The binder covers a largely acidic patch on an archaeal thioredoxin domain-containing protein, made up of a loop running into a strand, parts of the nearby helices and the C-terminal tail. The binder is a nanobody, and each variant is made from and compared with the baseline, the best design so far. All structures and binding changes here are computed predictions, not laboratory measurements.

Target sequence: MEEARDPDAFRRIVLESPEPAVVMFWATWCPFCRRFKSEFERLRDELRARFVSVFLDDESNPLWEDYAVDVVPTIALFRDGEIIERENGVLGYGIDRAMARAFADRAVRRLSGGIGSQPR

Starting nanobody: QLQLVESGGGLVQAGGSLRLSCTASGRTGSMGWFRQGPGKEREFVARISAGTGTTYYADSVKGRFTISRDNAKNTLYLQMNSLKSEDTAVYYCAAATPAVSFDDVEQLSWGKGTRVTVSS

Modelled complex:
């Protein structure tokens, strides 16, 4: 599991990656994030992508605002520096197994469909 | 909200060149150009990714148009060479925020457009 602890690491590992990356935006102080970690690792078995933990422990980290992360955990699929799927956590609830499965299903479809030269 | 301002449109003879510019008011993800010719539906022209700056072109412009961006100036460019009468259109700058996929056309921010007329 790769880790990004600041915006520069996030740019190098996620944004500049030539391969798709599944990102967990999270904070170590968040109990819903800690409970979700095992499910996030289970997704790793289902998806052929890089898996990256992005630490948002510092409230001043610009990634909170840049990626509209209102609730942690939040997961997203990045390809070519762009979010192409995401699943936001629900305040007071987090991300459960059904939400994670729905994200995985969408991610599989996007990864097998590829990005064309023309947006739809 | 993200605001986009295009410039550089005008009248040019076939075979000529023109450079369009688009300045964004805030942080952007992927950016691109669309165009709408007389009596036609709006069509994709080119896009550039936020990550590594990977470029994508419509087949009709490939080899003639070059998209680029200057991140320091938050400005997108379209260099148009070997212009043809069928390139006559209103050209629109489009941008995603970092949190939004460029494929989700309905969530993009749009400029007002700049007119390009290619005369014979």
């Amino acid at each position: 599991m790769e880790e990004a602890r600041d915006p520069d690491a996030f740019r190098r590992i996620v944004l500049e990656s030539p391969e798709p990356a599944v990102v967990m935006f999270w904070a170590t102080w968040c109990p819903f994030c800690r409970r979700f970690k095992s499910e996030f690792e289970r997704l790793r078995d289902e998806l052929r992508a890089r898996f990256v933990s992005v630490f948002l422990d510092d409230e001043s980290n610009p990634l909170w605002e840049d990626y509209a992360v209102d609730v942690v955990p939040t997961i997203a699929l990045f390809r070519d520096g762009e979010i192409i799927e995401r699943e936001n956590g629900v305040l007071g609830y987090g991300i459960d197994r059904a939400m994670a499965r729905a994200f995985a299903d969408r991610a599989v479809r996007r990864l097998s469909g590829g990005i064309g030269s023309q947006p739809r | 909200q993200l605001q986009l301002v295009e410039s550089g449109g005008g009248l040019v003879q076939a075979g000529g060149s023109l450079r369009l510019s688009c300045t964004a008011s805030g942080r952007t993800g992927s950016m691109g150009w669309f165009r709408q010719g007389p009596g036609k539906e709006r069509e994709f022209v080119a896009r550039i990714s936020a990550g590594t700056g990977t470029t994508y072109y419509a087949d009709s412009v490939k080899g003639r148009f070059t998209i680029s961006r200057d991140n320091a100036k938050n400005t997108l460019y379209l260099q148009m060479n070997s212009l043809k009468s069928e390139d006559t259109a209103v050209y629109y700058c489009a941008a995603a925020t970092p949190a939004v996929s460029f494929d989700d056309v309905e969530q993009l921010s749009w400029g007002k457009g700049t007119r390009v007329t290619v005369s014979s």

Which is predicted to bind more tightly, R27F/G51D or the starting design?

The starting design, by far. Binder Arg27 forms a salt bridge with target Asp66, which phenylalanine cannot do, and replacing Gly51 puts a negative charge near target Asp80. Either could be costly, but the variant has no reliable pose to examine.

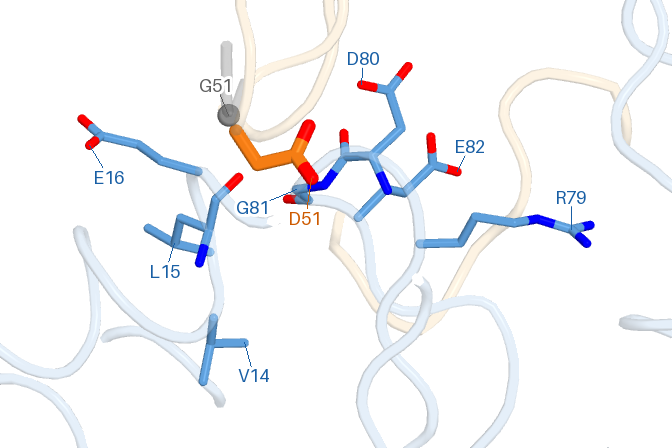
G51D laid onto the starting pose, with the old residue gray, the new one orange and target residues, including Leu15, Asp80 and Gly81, blue. Here and below, any dashes link polar atoms that lie close in one sampled model; a bond that most other predictions lack is treated as absent in the text.

Is S30N/G51Y expected to enhance affinity, reduce it or leave it alone?

To reduce it. Binder Asn30 keeps serine's hydrogen bond to target Glu82 and adds one to the Asp80 backbone. Tyr51 rests against target Leu15 and Gly81, which glycine only grazes, while binder Ser49 stops packing against Asp80. The added bulk may unsettle this loop.

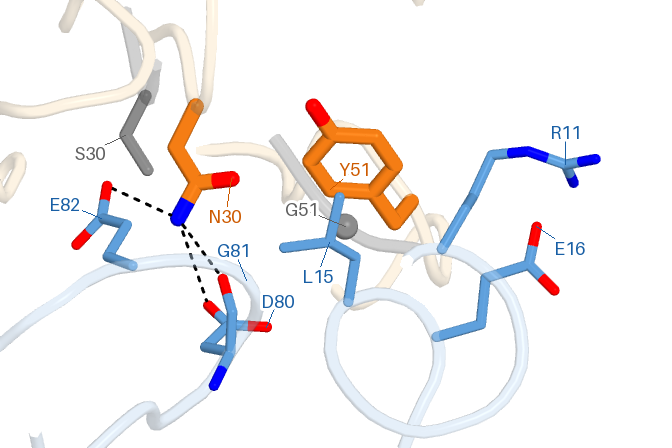
S30N/G51Y beside target Leu15, Asp80, Gly81 and Glu82.

Does R47H/T54R reduce predicted binding?

Yes. Binder position 47 trades its salt bridge with target Glu82 for a hydrogen bond, while position 54 makes the opposite trade at target Asp80. Binder Ser101 and Phe102 also lose their hydrogen bonds to Glu82, so the new bridge apparently fails to cover the losses.

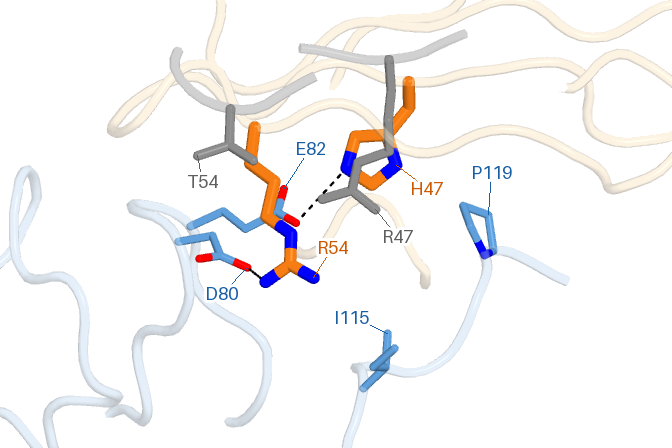
R47H/T54R beside target Asp80 and Glu82.

Is it fair to say that A99R/D103E outperforms the baseline in modelled binding?

No, it does far worse. In the baseline, binder Ala99 lies against target Tyr67 and Asp103 pairs with target Arg110. Glutamate keeps the charge, making the bulky arginine the likelier culprit, though the variant cannot be placed with confidence.

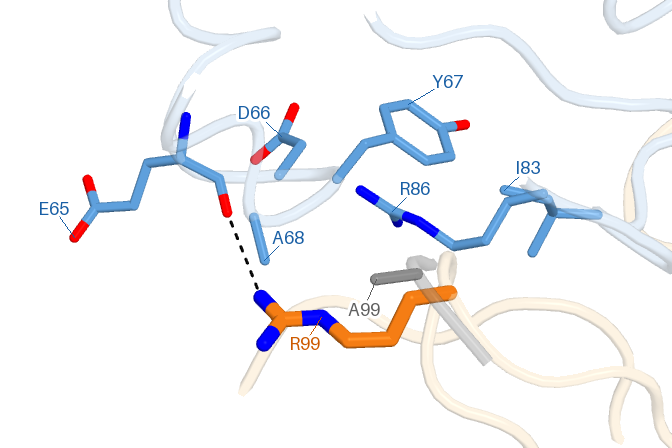
A99R near target Tyr67, Ile83 and Arg86.

Does A99S/S101K weaken or strengthen the computed association?

It weakens it greatly, leaving no dependable pose. Serine makes the binder's contact with target Tyr67 more polar, and lysine replaces the small Ser101 that hydrogen-bonds to target Glu82. An added positive charge seems no guarantee of success, even beside an acid.

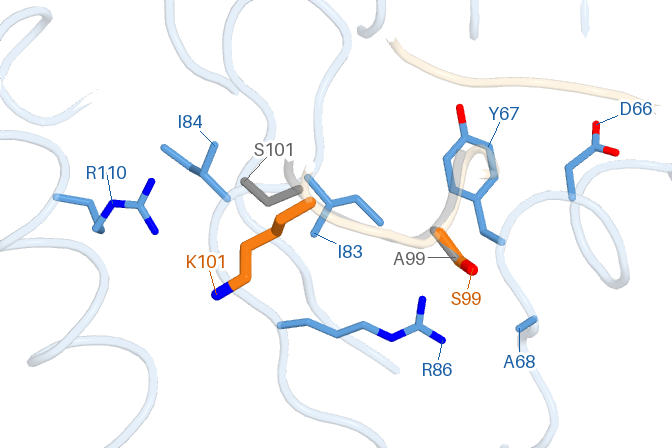
A99S/S101K near target Tyr67, Ile84 and Arg86.

Would P98Y/F102V be expected to bind better or worse than the baseline?

Far worse. Binder Pro98 sits against target Tyr67, and Phe102 makes a backbone hydrogen bond with target Glu82. Losing proline's rigidity may reshape the loop carrying both, but the variant's contacts are too uncertain to tell.

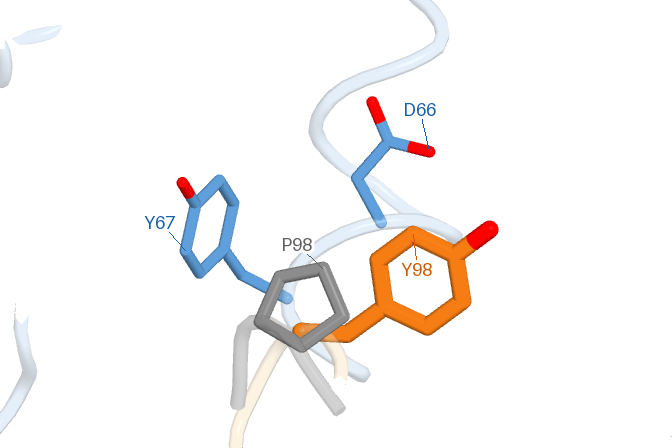
P98Y beside target Asp66 and Tyr67.

Between S49T/D103E and the baseline, which has the tighter predicted binding?

Neither; they look equivalent, and the starting design stays. Binder Thr49 keeps serine's hydrogen bond and packing with target Asp80. Glu103 keeps the bridge to target Arg110 without aspartate's closeness to the like-charged Glu82. Binder Phe34 and Val105 gain contact with target Pro119, to no evident benefit.

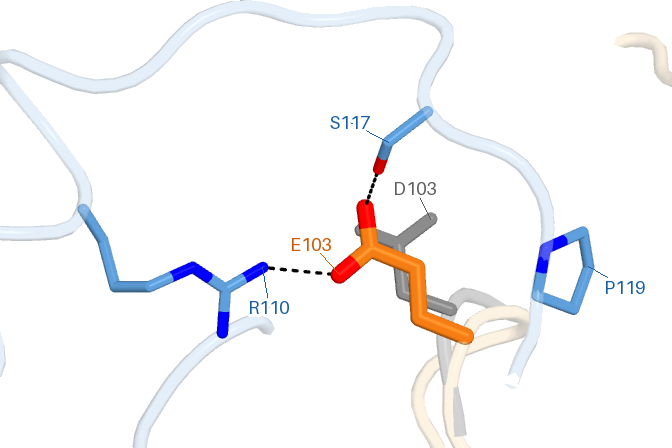
D103E beside target Arg110 and Pro119.

How should R47P/A50V be classed for its computed effect on affinity?

As strongly affinity-reducing, with no trustworthy pose. Proline removes binder Arg47's bridge to target Glu82 and may distort the backbone. Valine adds branching where Ala50 just brushes target Asp80 and Gly81. The two effects cannot be separated.

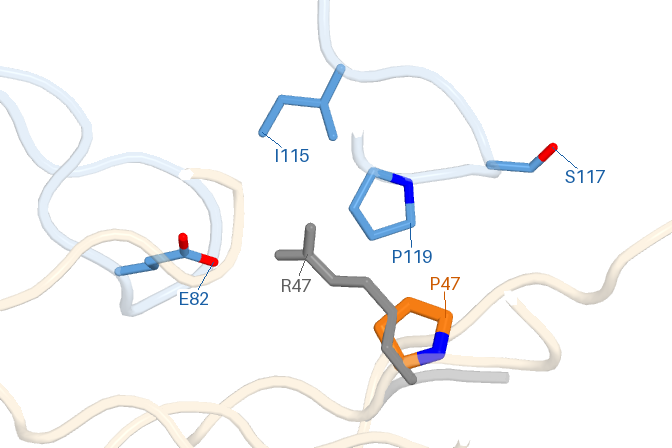
R47P laid onto the baseline pose near target Glu82 and Pro119.

Does R27K/T52I lower modelled binding?

No, it raises it, and this variant becomes the baseline. Binder Lys27 preserves the packing and salt bridge with target Asp66. Ile52 only skims target Glu16, where threonine packs, and binder Ser49 gains a hydrogen bond to the target's Asp80 backbone. The loop may sit better, but the contacts do not clearly explain the gain.

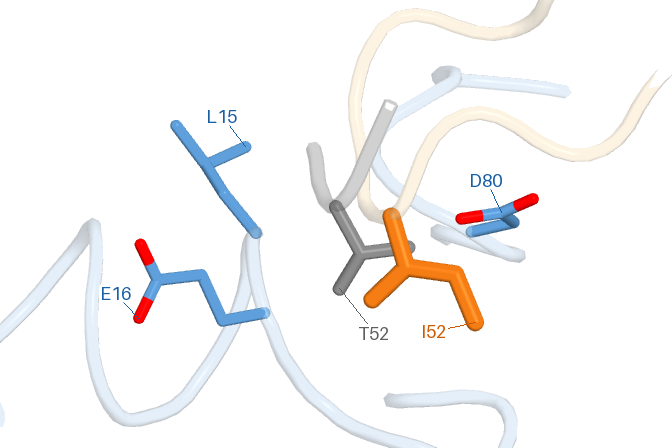
T52I near target Leu15, Glu16 and Asp80.

Is R47G/Y56H predicted to outperform this new baseline?

No, it falls far short and cannot be reliably positioned. Binder Tyr56 has no steady partner in this baseline, whereas Arg47 bridges to target Glu82 and leans on Pro119. Losing the arginine is the more plausible cause, in keeping with the histidine and proline variants.

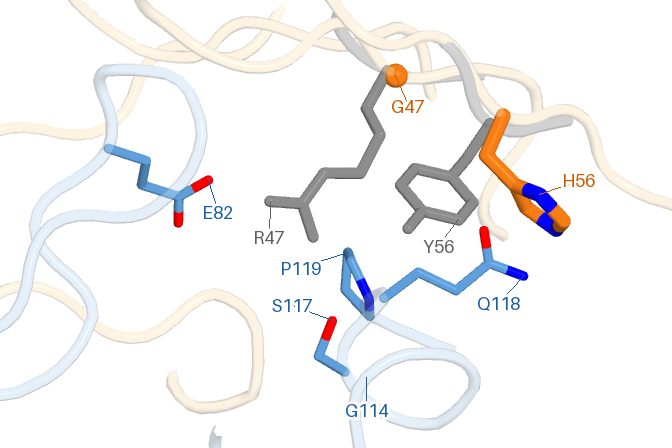
R47G/Y56H laid onto the baseline pose near target Glu82, Ser117 and Pro119.

Does G51L/F102K strengthen or weaken the modelled association?

It weakens it sharply, and no convincing pose emerges. In the baseline, binder Gly51 now shares a backbone-to-backbone hydrogen bond with target Asp80, and Phe102 touches target Pro119 besides its backbone bond with Glu82. Leucine may crowd the first site, and lysine may be a poor substitute for a ring at the second.

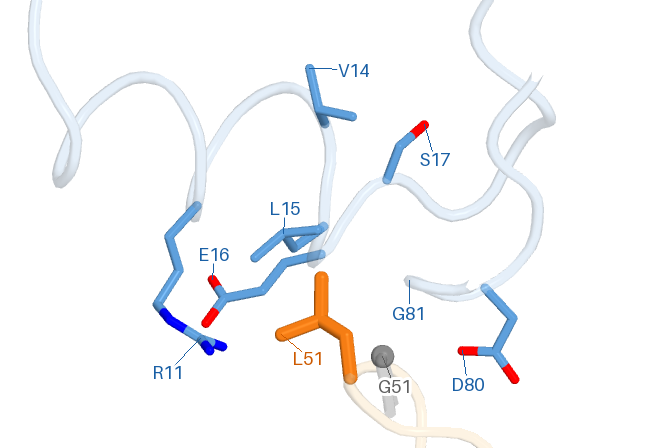
G51L laid onto the baseline pose near target Leu15, Asp80 and Gly81.

Would K27N/G51V bind better or worse than the baseline, as predicted?

Worse. Binder Asn27 offers target Asp66 a hydrogen bond in place of a salt bridge. Val51 reaches target Leu15 but loses glycine's backbone bond to Asp80, where packing by binder Ile52 replaces that by Ser49. Both replacements plausibly contribute.

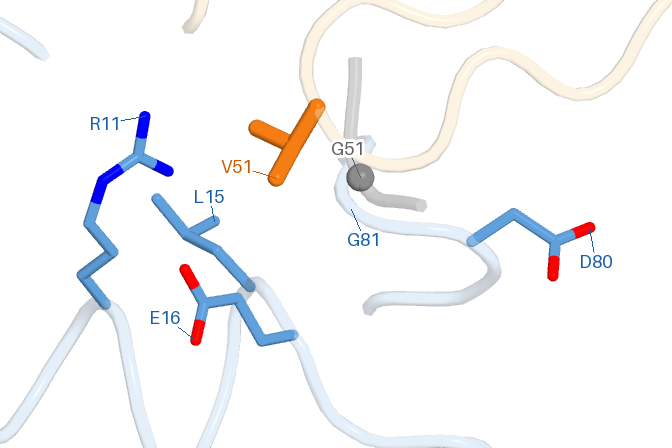
G51V beside target Leu15 and Asp80.

Which is computed to hold the target more tightly, K27M/S49H or the baseline?

The baseline. Binder Met27 still lies against target Asp66 and His49 against target Asp80, but lysine's salt bridge and serine's bond to the Asp80 backbone are gone. Packing alone seems a poor substitute for these polar contacts.

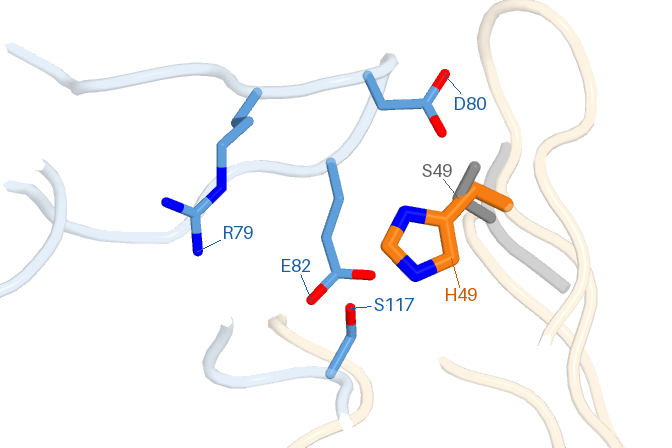
S49H beside target Asp80 and Glu82.

Is S30G/I52Q predicted to be affinity-enhancing, affinity-reducing or neutral?

Strongly enhancing, so both replacements are carried forward. Binder Gln52 packs against target Asp80 and makes a backbone hydrogen bond with it, where isoleucine hardly reaches. Gly30 gives up serine's bond to target Glu82, while binder Ala50 gains packing and a backbone bond there. Binder Ser101 and Phe102 lose their bonds to Glu82, and Ser49 its bond to the Asp80 backbone. The loop around Ala50 may settle closer, outweighing these losses, though neither replacement can be credited alone.

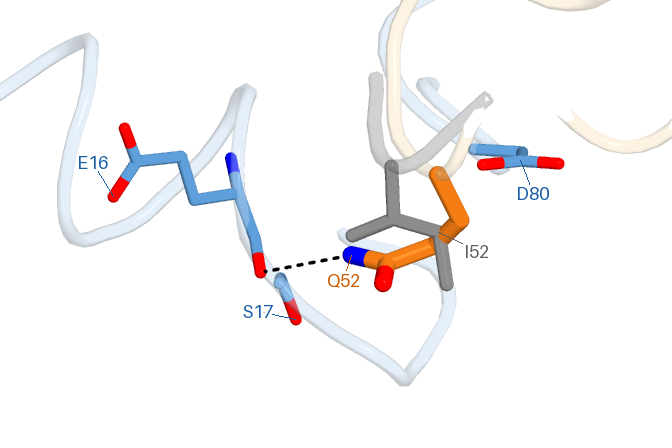
I52Q near target Glu16, Ser17 and Asp80.

Does A50W/Q52T reduce computed binding?

Yes, greatly. Binder Trp50 keeps the backbone bond with target Glu82 but packs against Leu15 instead. Thr52 still touches and hydrogen-bonds to target Asp80, yet binder Ser49 and Thr54 lose their bonds to it. The large ring may displace the loop, despite a new backbone bond between binder Gly30 and Glu82.

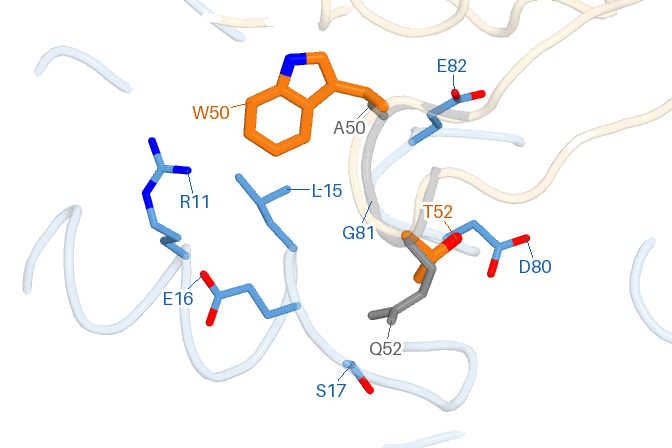
A50W/Q52T beside target Leu15, Asp80 and Glu82.

Can S49T/V105I be said to beat the baseline in predicted binding?

No, it is on par and is not kept. Binder Thr49 again preserves serine's contacts with target Asp80. Ile105 meets target Pro119 and Arg120, where valine only grazes Arg120, and binder Gly30 gains a backbone bond with target Glu82. Binder Phe44 loses its contact with Pro119, so the changes may cancel.

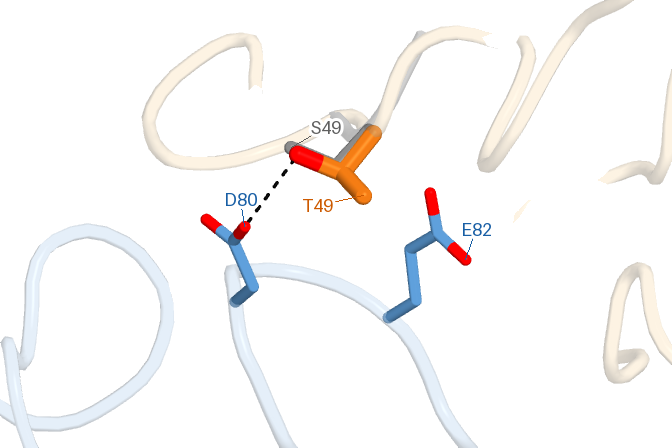
S49T beside target Asp80 and Glu82.

Is T54V/Y56Q expected to weaken or strengthen the association?

To weaken it. Binder Val54 touches target Ile115 but lacks the hydroxyl that threonine can offer Asp80, and that hydrogen bond disappears. Gln56 scarcely meets the target's tail, where tyrosine now covers Ile115 and Gly116. Either loss could matter.

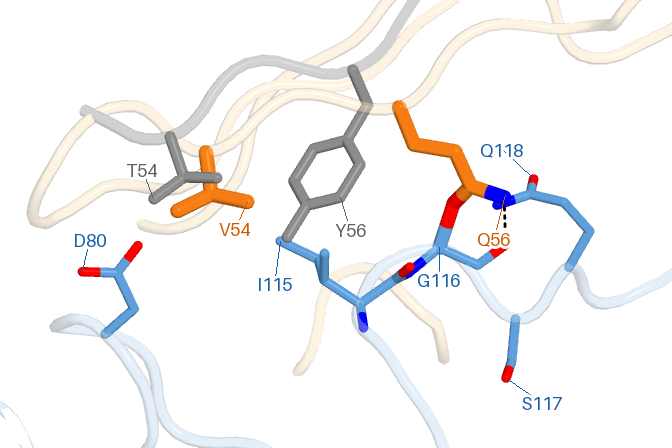
T54V/Y56Q near target Asp80, Ile115 and Gly116.

Which design comes out best overall?

The one carrying R27K/S30G/T52Q relative to the start. It is predicted to bind far better than the starting nanobody, with a confidently modelled interface.

Final nanobody: QLQLVESGGGLVQAGGSLRLSCTASGKTGGMGWFRQGPGKEREFVARISAGQGTTYYADSVKGRFTISRDNAKNTLYLQMNSLKSEDTAVYYCAAATPAVSFDDVEQLSWGKGTRVTVSS

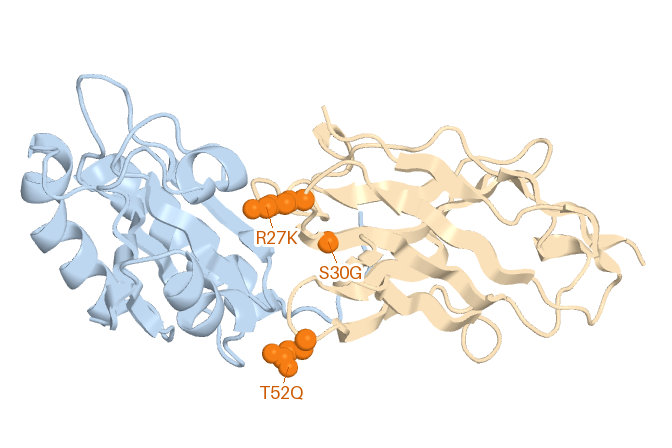
The final complex, with the target pale blue, the binder pale orange and the side chains that differ from the start as orange spheres.

What does this target want from a binder?

The predictions favor a close, hydrogen-bonded fit around target Asp80 and Glu82. On the binder, that means arginine at 47, a small hydroxyl side chain at 49 and 54, compact Ala50 and Gly51, and Gln52 together with Gly30. On the flanks, they favor a positive charge at binder position 27 for target Asp66 and an acid at 103 for target Arg110. Binder Pro98 and Ala99 supply compact packing against target Tyr67, Ser101 rests on target Ile84, and the aromatic Phe44 and Tyr56 meet the target's tail.

Because the replacements come in pairs, these preferences are inferences. The patterns to avoid are losing Arg47, neutralizing position 27, enlarging positions 50, 51, 98, 99 or 101, and trading the salt bridges or hydroxyl contacts at the target's aspartates for packing alone.